The starting design is a 70-residue minibinder of three helices, and it has no settled place on its target, an anticodon-binding domain-containing protein from Pseudomonadota. All structures and binding outcomes here are computed predictions, untested by experiment.

The target sequence, possibly a single domain of that protein: MMLHRAVLGSLERFIGILIEQYAGAFPVWLTPVQAVVVTITEDANGAAQSVVEKLRQQGLRAELDARNETLSYKVREHSLQKIPYVLVVGRKEAADGTVTVRKLGTDAQQTVPVDEFVERLVDEGRLP

The starting binder: SLMDAVEEKLIAIFLLLGEDGPEVEQIYDEADAVLEEAKKVDDDDEEELKKLMKKAEKIFERAEAYRAHQ

Computed backbone of the complex, before any changes:
């Protein structure tokens, strides 16, 4: 089966419309990686991995960033990639069962229980 | 705790400026340095944690000022 050029052109035009409409800050349901969990210290790696697994079990596209890099480097890199949610997990968050959440395009951060955030993102990640 | 407050302030800096450009790197470098110092401080060392909190607050004020001009 051959893919028609008209079909490819329609996909390119559709993608262009999405970029123009959203200015690269896509809604969660359109985003290839919806959340990245970023660790402050190695002590938090287990809790962070658990958060990623909970998100993936719900069908969400989540990644872990436990690299030995500074927190600022990790946050900046994922923000430049336009990932809609960056979740920070340090020793406090691991102990409390929480995540500190940044939503792309907002100035505020919010610390919430892991399961509450997972439920919120599931709702937001549904197709309209 | 005072350690929790220091960490919260530092995380707020990184999340406030996460999308911004190269001037932000100096602010991040200073905030990262405070965070690294905080990792070495005993949670009970209130004198040192107060010094770190003052550093974090000054950096946060710079971040807010930078953000306000965007």
């Amino acid at each position: 089966m051959m893919l028609h050029r008209a079909v490819l052109g329609s996909l390119e035009r559709f993608i262009g419309i999405l970029i123009e409409q959203y200015a690269g800050a896509f809604p969660v349901w359109l985003t290839p990686v919806q959340a990245v969990v970023v660790t402050i210290t190695e002590d938090a790696n287990g809790a962070a991995q658990s958060v990623v697994e909970k998100l993936r079990q719900q069908g969400l596209r989540a990644e872990l960033d436990a690299r030995n890099e500074t927190l600022s480097y990790k946050v900046r890199e994922h923000s430049l990639q336009k990932i809609p949610y960056v979740l920070v997990v340090g020793r406090k968050e691991a102990a409390d069962g929480t995540v500190t959440v940044r939503k792309l395009g907002t100035d505020a951060q919010q610390t919430v229980p892991v399961d509450e955030f997972v439920e919120r993102l599931v709702d937001e990640g549904r197709l309209p | 705790s005072l350690m929790d407050a220091v960490e919260e302030k530092l995380i707020a800096i990184f999340l406030l400026l996460g999308e911004d450009g190269p001037e932000v790197e100096q602010i991040y470098d200073e905030a990262d340095a405070v965070l690294e110092e905080a990792k070495k401080v005993d949670d009970d060392d209130e004198e040192e944690l107060k010094k770190l909190m003052k550093k974090a607050e000054k950096i946060f004020e710079r971040a807010e000022a930078y953000r306000a001009h965007q």

Each round mutates the best binder so far, called the reference, and is judged against it.

Round 1 makes G18T in the loop after the binder's first helix, where the glycine has no assignable contacts. The modelled interface is essentially unchanged, and the starting design remains the reference. The threonine only grazes target R102, apparently too lightly to matter.

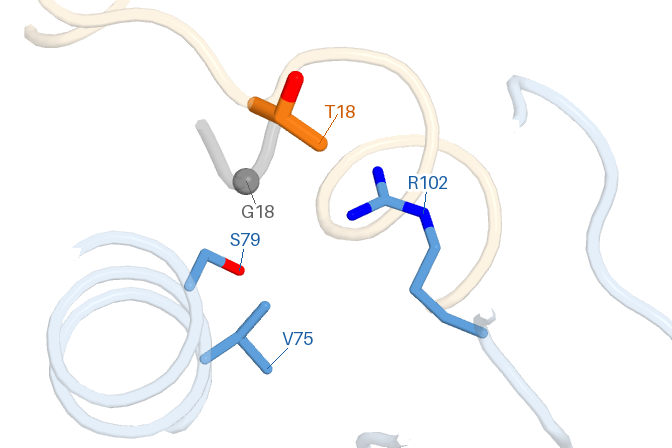
G18T with target V75, S79 and R102; in close-ups the old side chain is gray, the new one orange and the target's residues blue. The close-ups each come from a single predicted structure, whose polar contacts are dashed; the description keeps to bonds found in a majority of the models.

In round 2, K39A trims a lysine in the binder's second helix, also without a known partner. The mutation is predicted to destabilize the complex and is dropped. Neither version docks reliably, so contacts cannot explain the loss.

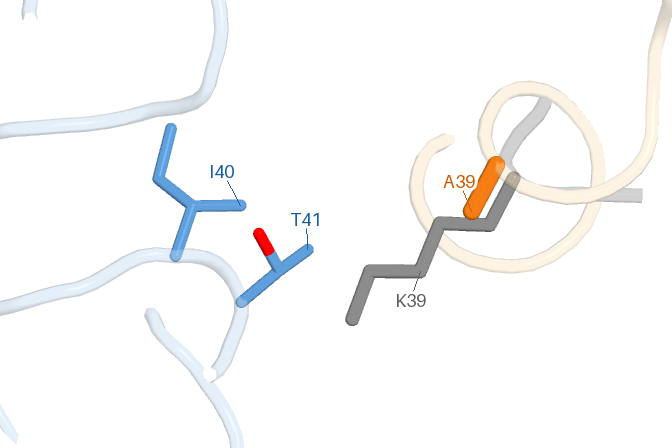
K39A with target I40 and T41.

Round 3 tries I11L, moving the branch point of a first-helix side chain whose contacts are undefined. This variant is predicted to bind more weakly, and isoleucine stays. With the binder's placement still uncertain, no structural cause can be given.

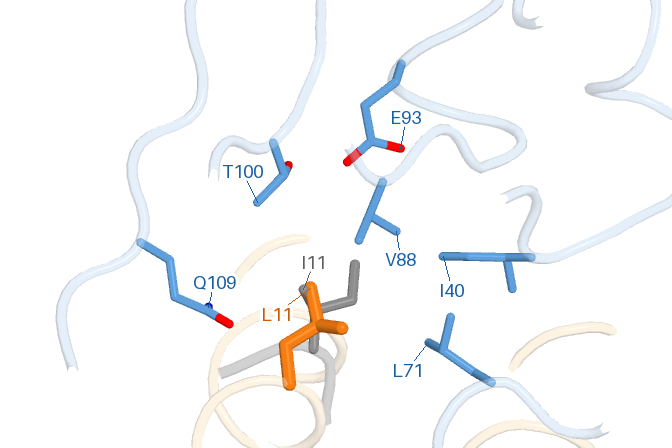
I11L with target I40, L71, V88, E93, T100 and Q109.

V24T, in round 4, exchanges a methyl for a hydroxyl on a second-helix valine with no established partner. The prediction hardly moves. The binder still lacks a dependable orientation, and the mutation is not kept.

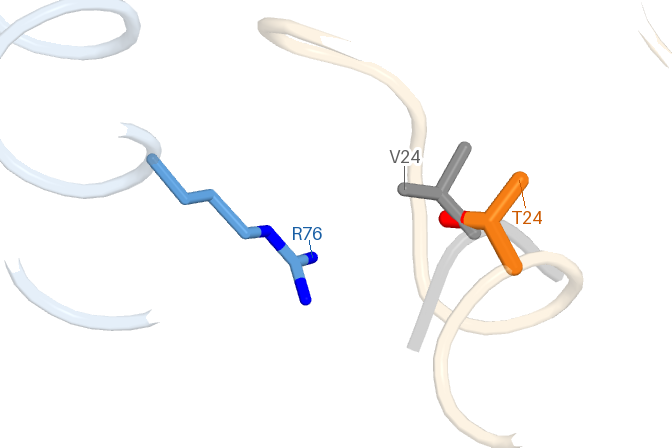
V24T with target R76.

Round 5 brings D20W to the binder's first loop, replacing an aspartate of undetermined contacts with a large aromatic residue. Predicted binding stays about level, so the reference stands. The tryptophan lies against target R76, as aromatic rings often do with arginine, but yields no net benefit.

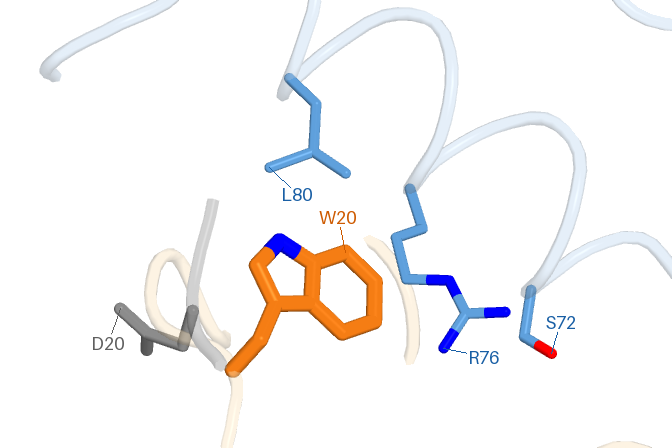
D20W with target S72, R76 and L80.

In round 6, E7S shortens and neutralizes a first-helix glutamate whose partners cannot be assigned. The modelled interface deteriorates, and glutamate is retained. Serine is a poorer helix former, which may contribute, but there is no trustworthy docking to show a cause.

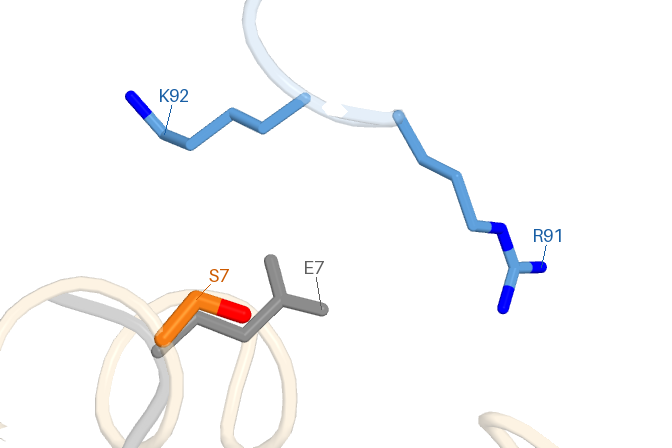
E7S with target R91 and K92.

Round 7 shortens the neighboring glutamate, likewise unplaced, while keeping its charge: E8D. The computed complex is neither more nor less stable. The binder remains without a clear seat, and the mutation is set aside.

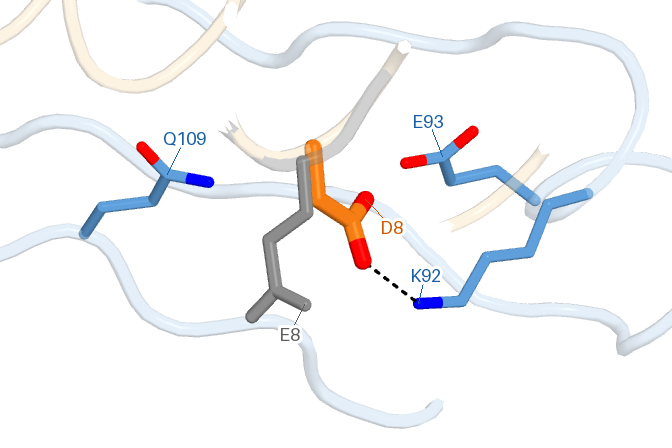
E8D with target K92, E93 and Q109.

Round 8 makes Y28G, removing the entire side chain of a second-helix tyrosine with no defined contacts. This is predicted to stabilize the complex, and the variant becomes the reference. The binder now has a discernible placement, with G28 just brushing target S72. Since glycine usually costs helix stability, the likely compensation is room: without the ring, the second helix may approach the target helix that carries S72.

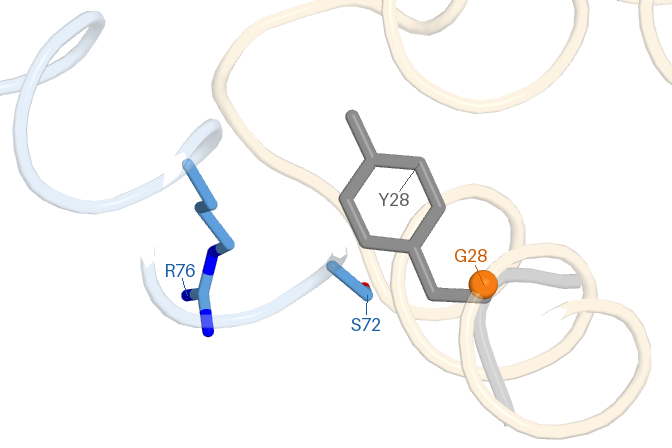
Y28G with target S72 and R76.

In round 9, E19D shortens a loop glutamate that rests against target S79 and L80 and forms a salt bridge with target K82. The modelled interface holds steady, and the reference is unchanged. The aspartate gives up those contacts and only skims target R76, which suggests that they contribute little overall.

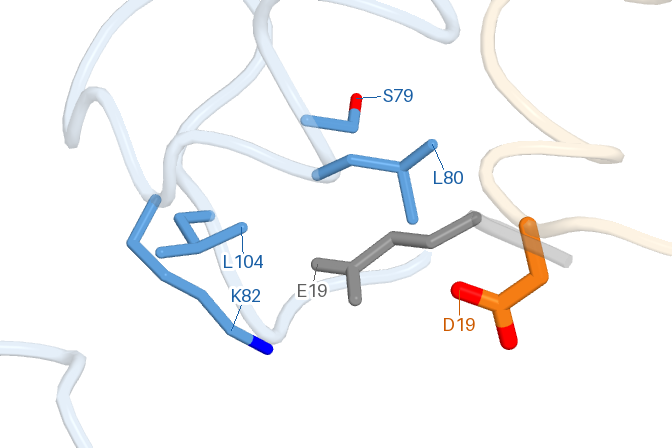
E19D with target S79, L80, K82 and L104.

Round 10 returns to V24T, now in a binder whose second-helix valine makes no lasting contact with the target. Predicted binding is again much the same, and valine stays. The threonine finds no steady partner either, a plausible reason for the indifference.

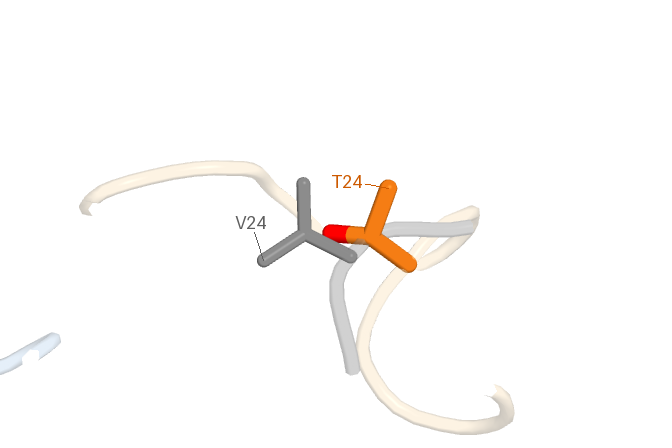
V24T, with no target residue near enough to be drawn.

Round 11 makes G18V at the loop glycine, which has no persistent target contact. The variant is predicted to bind far more tightly and takes over as the reference. V18 settles against target S79. Elsewhere, the backbone of binder A12 gains a hydrogen bond to target Q109, binder D32 trades simple packing for a hydrogen bond with target S72, and binder K39 loses its hydrogen bond to the backbone of target I40. These scattered changes suggest that a stiffer loop helps reseat the binder. The similarly shaped threonine made no difference in round 1, but Y28 was then present, so either valine's nonpolar character or the altered background could matter.

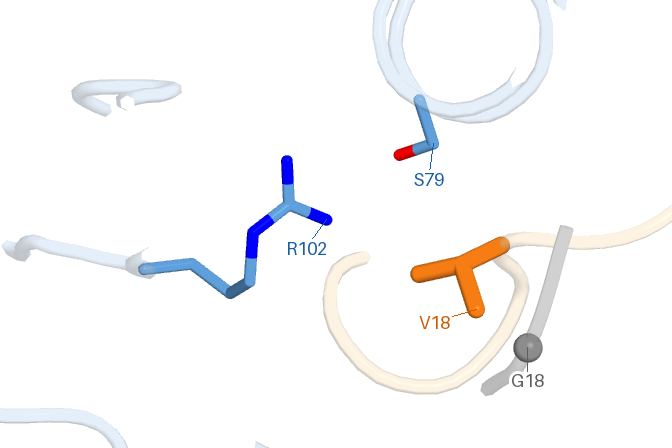
G18V with target S79 and R102.

In round 12, G28L puts a side chain back where the second helix lightly meets target S72. The modelled interface deteriorates sharply, and glycine is kept. The leucine presses on S72 and binder K39 regains its bond to target I40, but the first helix suffers: binder E7 loses its hydrogen bond to the backbone of target R91, while binder I11 and L15 part from target T100 and V88, respectively. With tyrosine and leucine both inferior to glycine, bulk here probably acts as a wedge.

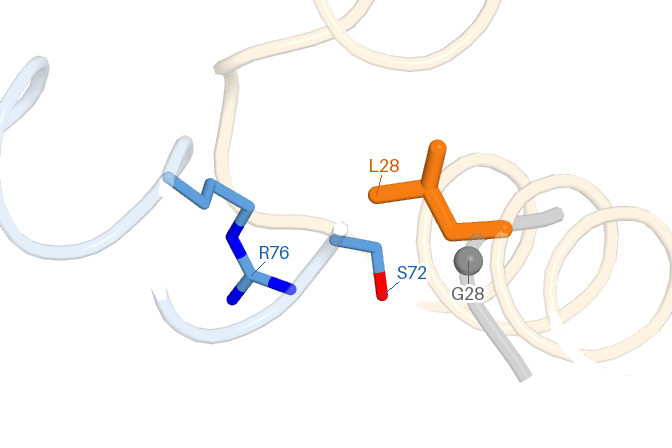
G28L with target S72 and R76.

Round 13 combines F14Y, E19D and M53L. The first-helix phenylalanine lies against target L71 and S72, the loop glutamate now grazes target R76 and L80, and the third-helix methionine has no steady target contact. Together the mutations are predicted to stabilize the complex, and all three enter the reference. Their own contacts are unchanged. Binder L17 gains packing against target S72 and R76, while binder L15, V18 and L35 lose theirs with target V75, S79 and I40, respectively. This mixed exchange does not clearly explain the gain, and no single mutation can be credited; E19D alone was neutral in an earlier background.

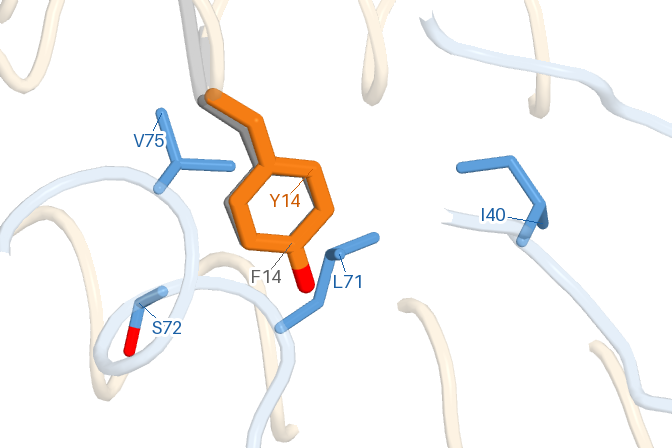
F14Y with target I40, L71, S72 and V75.

E25I, in round 14, replaces a second-helix glutamate that only just reaches target R76. The modelled interface improves, and the mutation is carried forward. Isoleucine nestles against R76, probably using the hydrocarbon stretch of the arginine. Binder D20 gains a salt bridge to that same residue, so both halves of its chemistry appear to be served. Binder Y14 also meets target I40, and the backbone of binder L17 hydrogen-bonds to target S79, although binder I11 leaves target I40 and L17 leaves R76.

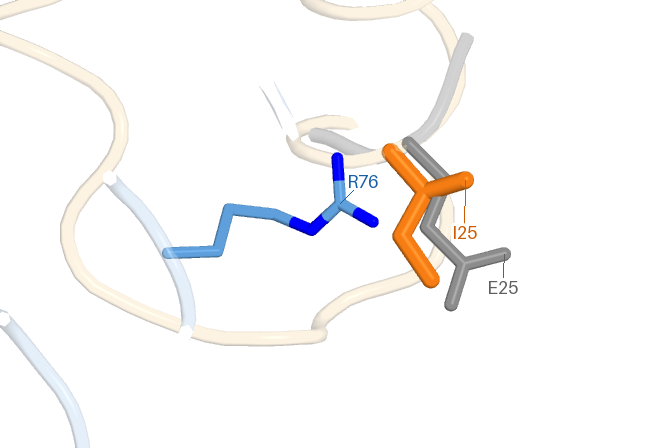
E25I with target R76.

Round 15 makes I11Y in the first helix, where the isoleucine sits on the target's strand residues V88 and T100. Much weaker binding is predicted, and the reference stands. The tyrosine touches target I40, V88, G90 and E93, with hydrogen bonds to E93 and the G90 backbone, and binder E7 is no longer close to the like charge of E93. Yet the T100 contact goes, as do the links from binder L17 and D20 to target S79 and R76. The longer side chain seems to win local contacts by shifting the binder. Given the earlier loss with leucine, this site may prefer isoleucine's particular shape.

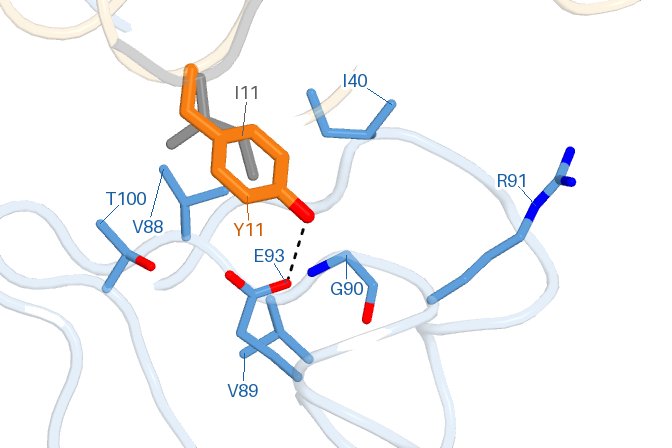
I11Y with target I40, V88, V89, G90, R91, E93 and T100.

Round 16 alters each helix, with Y14R, D29T and R67E. In the reference, Y14 lies against target I40, L71 and S72, D29 skims target S72, and R67 forms a salt bridge with target D107. The set is predicted to destabilize the complex severely and is discarded. The binder no longer docks in a definite way. Placing a charge on a largely nonpolar patch and turning an acid toward D107 are both plausible causes, but the three effects cannot be separated.

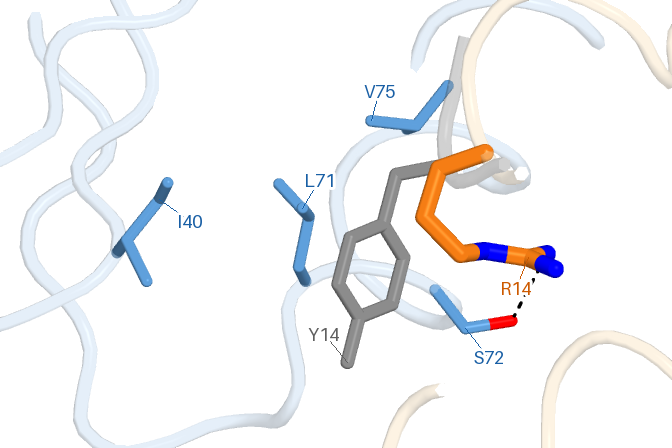
Y14R with target I40, L71, S72 and V75.

Round 17 joins E7D in the first helix with D19Y and D20L in the loop. E7 touches target I40 and holds target R91 by both a salt bridge and a hydrogen bond to its backbone, despite lying near target E93. D19 brushes target R76 and L80, while D20 pairs with R76 and leans on L80. The modelled interface deteriorates greatly, and none of the mutations is kept. No reliable placement survives. A shorter acid may fall short of R91, and leucine cannot form a salt bridge with R76, though the blame cannot be apportioned among the three.

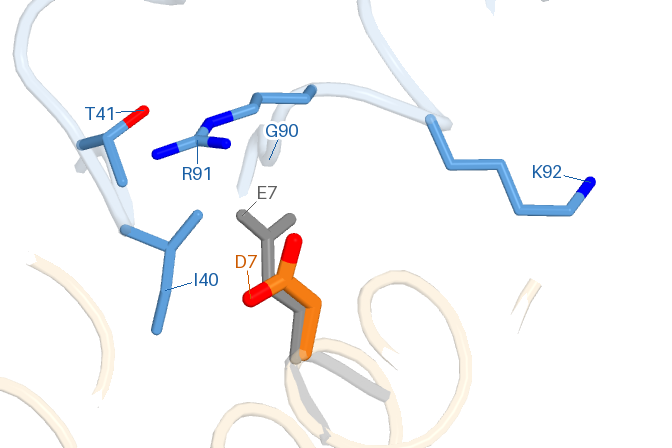
E7D, with the variant laid onto the earlier design's pose, beside target I40, T41, G90, R91 and K92.

In round 18, A12Q lengthens a first-helix residue whose backbone hydrogen-bonds to target Q109. Predicted binding is practically unaltered, and alanine remains. The glutamine preserves that bond and adds packing against Q109. A backbone interaction is available to either residue, which probably explains the tolerance.

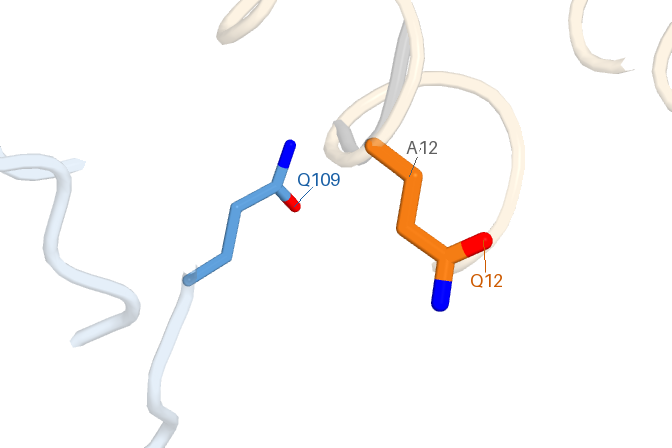
A12Q with target Q109.

The best design is therefore the reference from round 14, carrying F14Y, G18V, E19D, E25I, Y28G and M53L. It has a confidently modelled interface and is predicted to bind far more tightly than the starting design.

Its sequence: SLMDAVEEKLIAIYLLLVDDGPEVIQIGDEADAVLEEAKKVDDDDEEELKKLLKKAEKIFERAEAYRAHQ

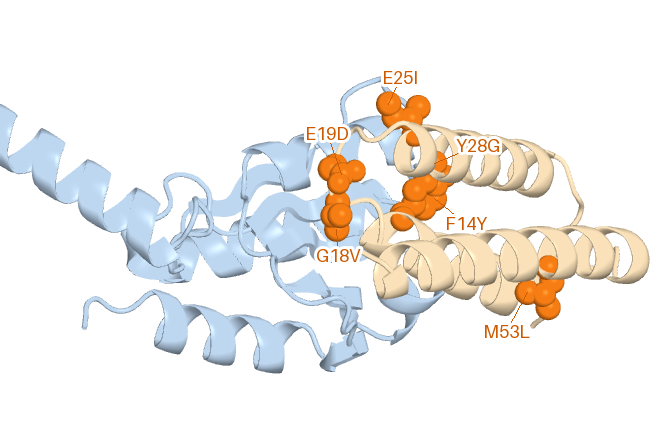
The final complex, with the target pale blue, the binder pale orange and the side chains that differ from the start as orange spheres.

For this target, the predictions favor a first helix that presents a well-fitted nonpolar face. Binder I11 and L15 cover the target's strands around V88 and T100, and an aromatic residue at position 14 lies against target I40, L71 and S72. Polar links surround that face, running from binder to target: E7 and D43 to R91, D20 to R76, R67 to D107, and D32 to T70 and S72. The binder's backbone at positions 12, 15 and 17 adds hydrogen bonds to target Q109, R102 and S79. Most of these links are seen in the model without having been tested singly.

The clearest single gains in predicted binding come from glycine at binder position 28, facing target S72, valine at position 18, which may act through loop shape since its direct contact does not persist, and isoleucine at position 25 against target R76. Positions 12, 19 and 24 tolerate the single mutations tried. The predictions argue against bulk at 28, leucine or tyrosine at 11, and combinations that disturb the aromatic contact or the surrounding salt bridges; serine at 7 and alanine at 39 also fare worse in the starting background. An added contact appears useful only when the rest of the binder can stay well seated.